A nanobody against a Pedobacter penicillinase repressor

An aspartate on a target helix met the starting nanobody in two ways, pairing its charge with an arginine while resting against an isoleucine. It belonged to the penicillinase repressor of Pedobacter sp. BMA, of which the sequence here may be one domain.

Target: MLKNKFNRIEMQILEALWIQENLLSRDILENVNSSKIAYSTLSMSLRLLENKGFISHRKVNNAFHYYAILKKEDYLVSLIKGILDGHFSSNQDELINYIH

Starting nanobody: QVQLVESGGGSAQPGGSLRLSCAVSGSISSNLIWGWFRQAPGKQRELVARISSAIGRINYADSVKGRFTISRDNGWNTVYLQSNSLKPEDSAVYYCNVLDFGGDSGEVDAYWGQGTQVTVSS

Predicted complex (target, then binder):
Amino acid sequence: MLKNKFNRIEMQILEALWIQENLLSRDILENVNSSKIAYSTLSMSLRLLENKGFISHRKVNNAFHYYAILKKEDYLVSLIKGILDGHFSSNQDELINYIH
Amino acid sequence: QVQLVESGGGSAQPGGSLRLSCAVSGSISSNLIWGWFRQAPGKQRELVARISSAIGRINYADSVKGRFTISRDNGWNTVYLQSNSLKPEDSAVYYCNVLDFGGDSGEVDAYWGQGTQVTVSS
């Protein structure tokens, strides 16, 4: 079964918005600049993330300021739950012992 | 093959109540983040309420806090939005959204319902 993952650019956008709320698209571009992407690629990624409900924006002084709807804590805890259920029989102590 | 169906929308008077439901059909995991969004004509879709299955964290938009309550039925794959003290500005199409984290691969599937209209008389 094929499932959607956040690609590298999408994760970089989310991570930028988890660190700082209400970023302009140009500020986000600077945060993902190590990927050397065009502005049009960023704009498409922002639209896709917003359409899926992961981010949103506010219009302030004729500019869109983006913020994360999917919070870092909720994302990470959900990933850990998946690992816990899939590989540790939902046993938190087993996972903790593995990484200690 | 996963489908979300909203119901419970309709008309209400100011101060009234509606209970929205979102039922999921198809193969979905127990590792979910549910959300209710709404969109009024000419406005962007906005988050109303969200609940995470992993830790039970609930968040509300400031505009509905104290008036709306999100809940879920763990045995039925249904999420509810109890919408009390309704105001004309609550009029919108309400959508439910599910983020399904499923397994351990970092994959997240997003699903949306078709929407249910809520209309509060002015």
């Amino acid at each position: 079964m094929l499932k959607n993952k956040f690609n590298r650019i999408e994760m970089q956008i989310l991570e930028a918005l988890w660190i700082q709320e209400n970023l302009l698209s140009r500020d986000i571009l600077e945060n993902v600049n190590s990927s050397k992407i065009a502005y049009s690629t960023l704009s498409m990624s922002l639209r896709l993330l917003e359409n899926k409900g992961f981010i949103s924006h506010r219009k302030v002084n004729n500019a869109f300021h983006y913020y994360a709807i999917l919070k870092k804590e909720d994302y990470l805890v959900s990933l850990i739950k998946g690992i816990l259920d899939g590989h540790f029989s939902s046993n938190q102590d087993e996972l903790i012992n593995y990484i200690h | 093959q996963v489908q979300l169906v909203e119901s419970g929308g309709g008309s209400a008077q100011p101060g009234g109540s509606l209970r929205l439901s979102c039922a999921v059909s198809g193969s979905i995991s127990s590792n979910l983040i549910w959300g209710w969004f709404r969109q009024a004509p000419g406005k962007q879709r906005e988050l109303v309420a969200r609940i995470s299955s992993a830790i039970g964290r609930i968040n509300y938009a400031d505009s509905v806090k104290g008036r709306f309550t999100i809940s879920r039925d763990n045995g039925w794959n249904t999420v509810y939005l109890q919408s009390n003290s309704l105001k004309p500005e609550d009029s919108a199409v309400y959508y439910c959204n599910v983020l399904d984290f499923g397994g351990d691969s970092g994959e997240v599937d997003a699903y949306w319902g078709q929407g249910t209209q809520v209309t509060v008389s002015s």

All structures and outcomes came from computation rather than measurement. Residues are numbered sequentially along each chain, without an antibody scheme. Every swap was made in the binder, and each mutant was compared with the baseline, the best design up to that point.

1. G102L replaced a CDR3 glycine that only grazed target G82. In the prediction, the swap seemed to leave affinity about intact, and it was not kept. The leucine found no stable partner, and binder E107 lost contact with target N4. A hydrophobic side chain presumably offered little without a surface to cover.

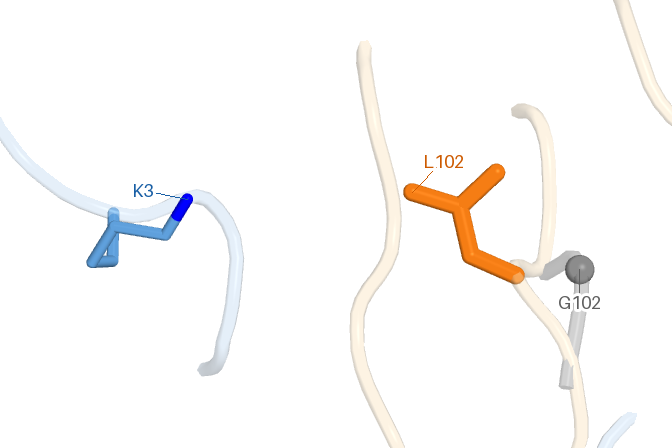
G102L near target K3, with the old residue in gray, the new in orange and the target in blue. Only one of the repeated predictions is pictured each time, with dashes for its possible hydrogen bonds; a bond that most other predictions lack is treated as absent in the text.

2. I33D+R57Y changed a CDR1 isoleucine lying against target D74 and a CDR2 arginine salt-bridged to target E73 and D74. The mutant was predicted to lose much of its affinity and was dropped. No reliable complex emerged. Removing a positive charge and adding a negative one beside two acids was probably unfavorable, although the swaps were not separated.

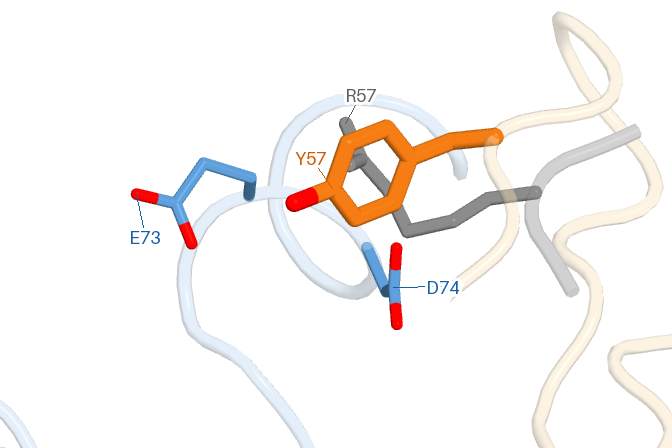
R57Y beside target E73 and D74.

3. F101D+D104Y altered CDR3, where F101 rested on target Y75 and S78, and D104 touched target I83 and hydrogen-bonded to H87. Calculations indicated that the pair strongly disfavored complex formation, so the baseline stood. The binder could not be placed with confidence. Putting a carboxylate where an aromatic ring had packed was one plausible cost, and disturbing the H87 bond another.

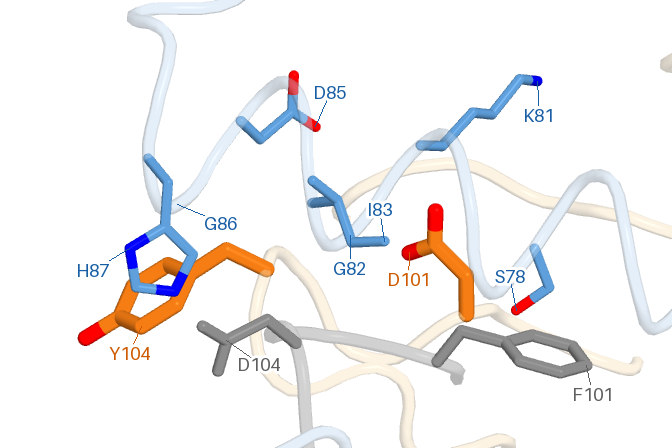
F101D+D104Y with target residues including S78, I83 and H87.

4. R57K+L99I made conservative changes to the arginine paired with target E73 and D74 and to a CDR3 leucine touching target F54. When they were introduced, predicted binding weakened, and neither was retained. The pose was uncertain. Charge and hydrophobicity were preserved, so the forked guanidinium of arginine or the shape of leucine may have mattered.

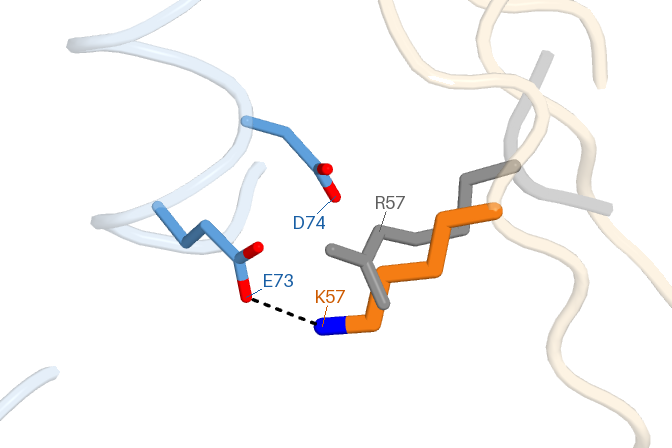
R57K beside target E73 and D74.

5. S30A+S105Y replaced two peripheral serines, S30 in CDR1 brushing target K81 and S105 in CDR3 brushing target K5. The pair lowered computed affinity and was set aside. There was no dependable pose, and such faint original contacts did not explain the loss.

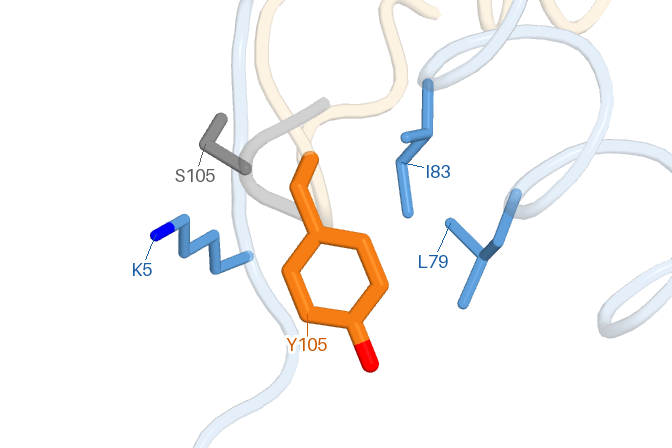
S105Y with target K5, L79 and I83.

6. S52D changed a CDR2 serine in marginal contact with target D74 and S78. Modelled affinity seemed largely unaffected, and the baseline stayed. The new carboxylate sat near the like-charged D74, which gained a salt bridge from binder R50. In CDR3, F101 gained a backbone hydrogen bond to target K5 and V108 packed against that lysine, while the hydrogen bond to target H87 and some contacts with N4 disappeared. Gains and penalties may have cancelled.

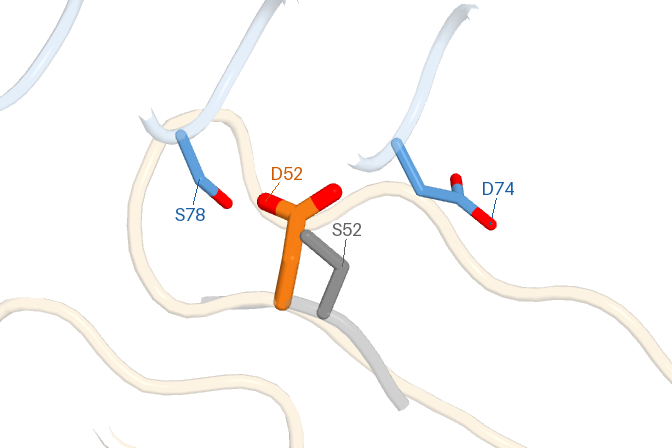
S52D beside target D74 and S78.

7. S52G removed the same serine side chain from the edge of target D74 and S78. This mutant was predicted to gain affinity and became the baseline. Glycine made no persistent contact, and CDR3 traded contacts with target N4 and H87 for ones with K5, as it had with aspartate. That shared rearrangement could not alone explain the gain. Glycine perhaps gave room or flexibility without bringing a negative charge near D74.

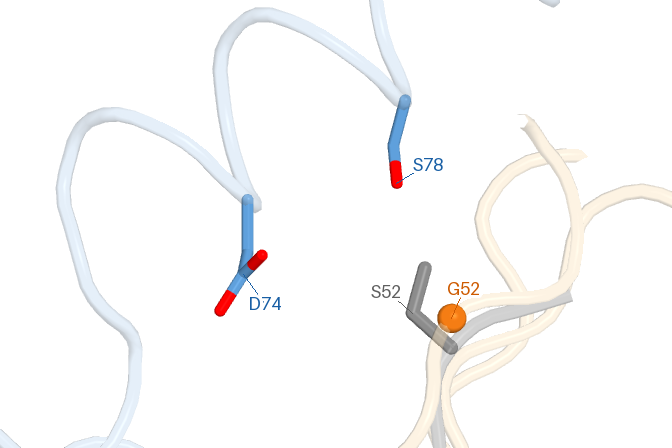
S52G beside target D74 and S78.

8. I33R put a long, positive side chain in place of the isoleucine against target D74. Calculations indicated that it strongly disfavored complex formation, and isoleucine was retained. No trustworthy pose was found. Despite the nearby acid, the position probably required a compact nonpolar group and could not accommodate arginine.

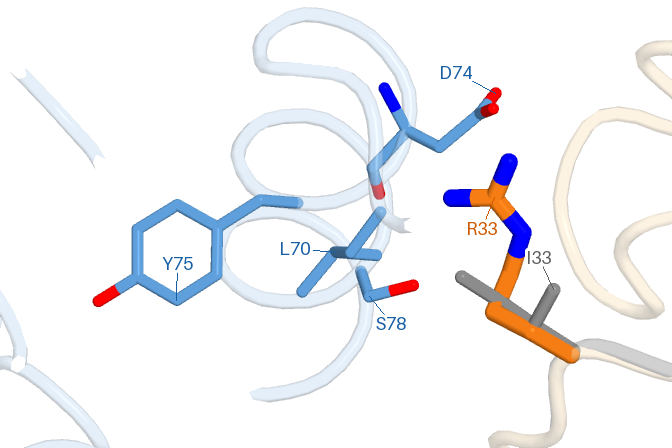
I33R laid onto the earlier pose, with target L70, D74, Y75 and S78.

9. A54I+L99H changed a CDR2 alanine touching target K81 and the CDR3 leucine on target F54. When both entered the baseline, predicted binding improved, and they were carried forward. Binder I54 reached target V77 as well as K81. H99 lay against target G53 and F54 and hydrogen-bonded to the K52 backbone, while binder N31 gained another hydrogen bond to target S78. Broader packing and added polar bonds could both have helped, so neither swap earned sole credit.

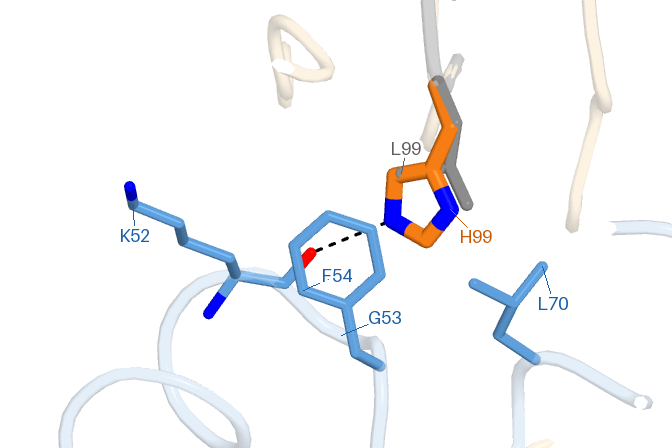
L99H with target K52, G53, F54 and L70.

10. R50S shortened a CDR2 arginine that leaned on target I69. The swap raised computed affinity and joined the baseline. Serine had no lasting target contact, but binder F37 now met target G53, binder R45 made a backbone hydrogen bond with target S56, and binder E107 formed a salt bridge with target K52. Removing a bulky charge from beside a hydrophobic residue may have let the wider surface settle.

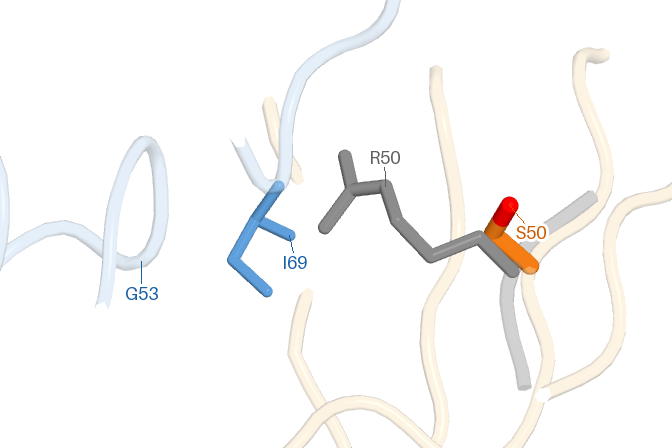
R50S with target G53 and I69.

11. G103L added a side chain to a CDR3 glycine that scarcely reached target K5. In the model it seemed to diminish affinity, so glycine stayed. The leucine packed against target D85, a charged and probably poor partner for it. The loop may also have needed the backbone freedom of glycine.

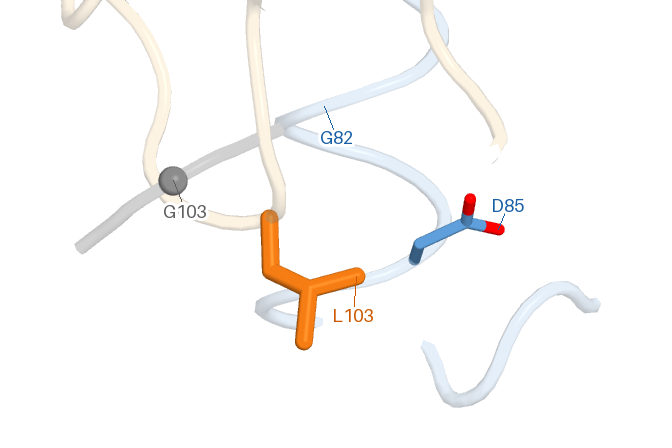
G103L with target G82 and D85, the old binder laid onto the new pose.

12. N31G removed a CDR1 asparagine that hydrogen-bonded to both the backbone and side chain of target S78 and lay against S78 and K81. The mutant was predicted to lose affinity sharply and was discarded. Glycine held no stable contact, and the pose shifted. Among other changes, binder Q44 moved its hydrogen bond from target E50 to H57, and binder R45 lost its bond to target S56. The asparagine had apparently helped to fix the binder's orientation.

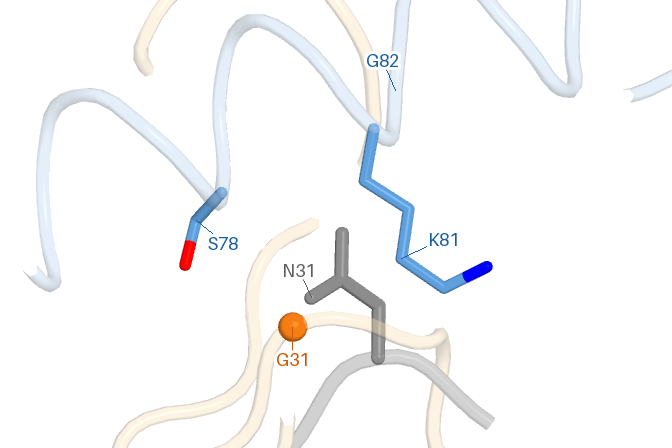
N31G with target S78, K81 and G82.

13. N31S put a smaller polar residue in place of that same asparagine on target S78 and K81. Calculations indicated that this too strongly disfavored the complex, leaving the baseline unchanged. Serine merely skimmed K81, and binder Q44 lost its bond to target E50. Polarity alone appeared insufficient without the reach of the amide and its paired donor and acceptor.

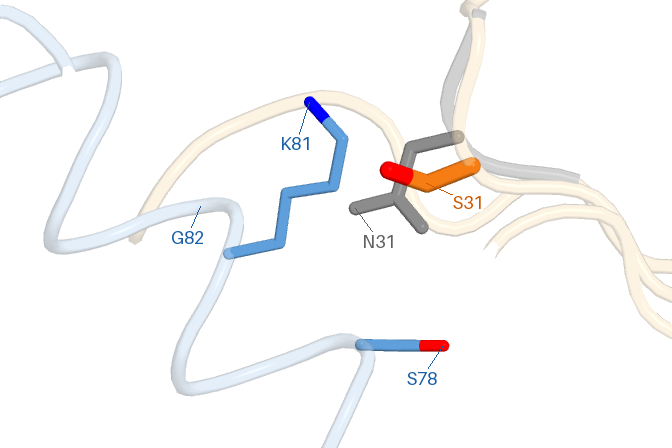
N31S with target S78, K81 and G82.

14. N31G+A110M combined removal of the asparagine bonded to target S78 with enlargement of a CDR3 alanine on target K52. When the pair was introduced, predicted binding was greatly weakened, and it was rejected. The binding geometry was unresolved. N31G alone had caused a large drop, so methionine evidently offered no rescue, and its own effect remained unknown.

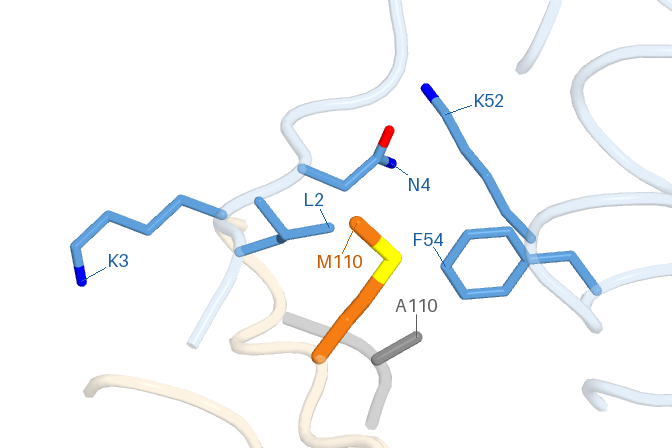
A110M with target residues including K3, K52 and F54.

15. H99D replaced the histidine that covered target G53 and F54 and bonded to the K52 backbone. Computed affinity fell steeply, and histidine was kept. The mutant had no convincing pose. Aspartate probably lacked the packing surface of leucine or histidine, and its charge would have been costly to bury beside a phenyl ring and backbone carbonyls.

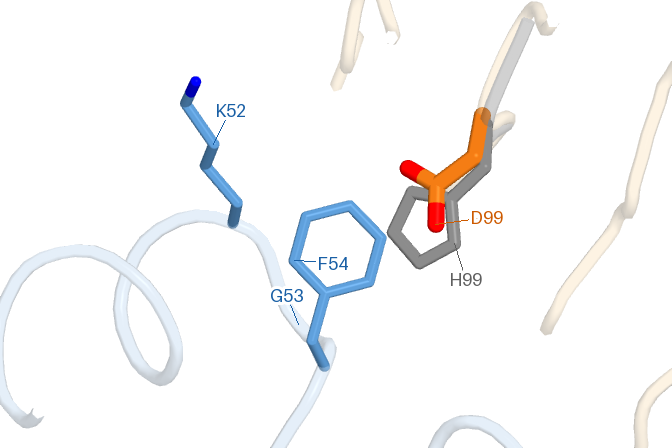
H99D laid onto the earlier pose, with target K52, G53 and F54.

16. I33V+N59Y changed two neighbors of target D74, the CDR1 isoleucine packed against it and a CDR2 asparagine hydrogen-bonded to it. The pair seemed to diminish modelled affinity and was not adopted. Valine only brushed target D74 and S78, while tyrosine lay against target K71 instead. Binder F37 and Q44 also lost contacts with target G53 and E50, respectively. A looser fit around D74 was a likely cause, to which either swap could have contributed.

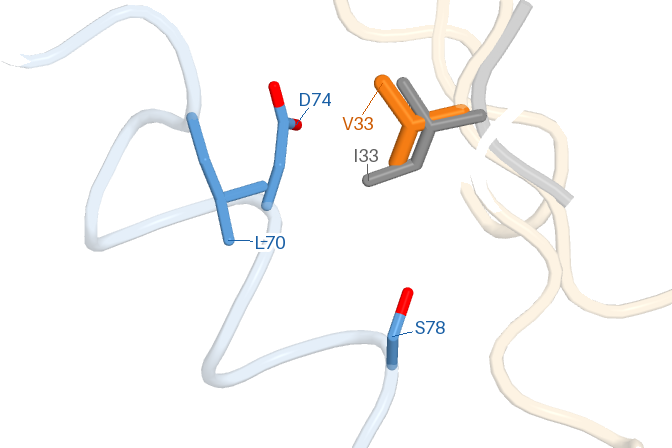
I33V with target L70, D74 and S78.

The best design was mutant 10, carrying R50S+S52G+A54I+L99H. Its interface was modelled with confidence, and its predicted binding was far better than that of the start.

Final nanobody: QVQLVESGGGSAQPGGSLRLSCAVSGSISSNLIWGWFRQAPGKQRELVASIGSIIGRINYADSVKGRFTISRDNGWNTVYLQSNSLKPEDSAVYYCNVHDFGGDSGEVDAYWGQGTQVTVSS

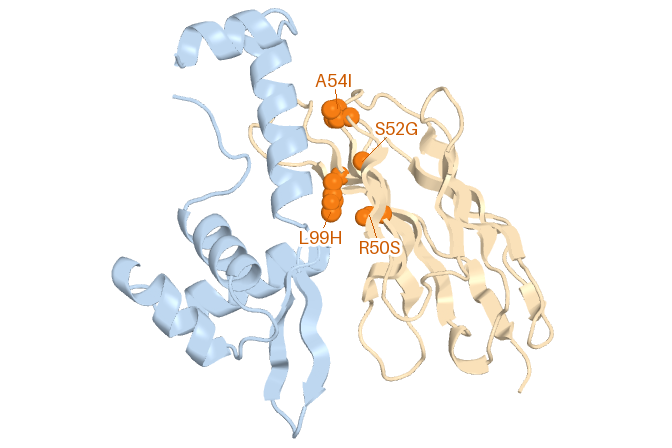
The final complex, with the target pale blue, the binder pale orange and side chains that differ from the start as orange spheres.

The predictions favored a binder that fitted the target helix from E73 to K81 with side chains of suitable size as well as chemistry. The clearest preferences were for asparagine at binder position 31, bonding to target S78, and isoleucine at 33, against target D74. Binder R57 and N59 supplied polar partners for the helix's acids, I54 and I55 covered target V77, and F101 lay on target Y75, although support for these came only from paired swaps or contacts. Along target K52 to F54, the favored design used histidine at binder position 99 to combine packing with a backbone hydrogen bond, flanked by binder F37, E107, V108 and W112.

Small residues were favored at binder positions 50 and 52, even without contacts of their own. The predictions argued against shortening binder N31, putting a charge at 33 or an acid at 99, and adding leucine to the CDR3 glycines, which brought no gain at 102 and a loss at 103.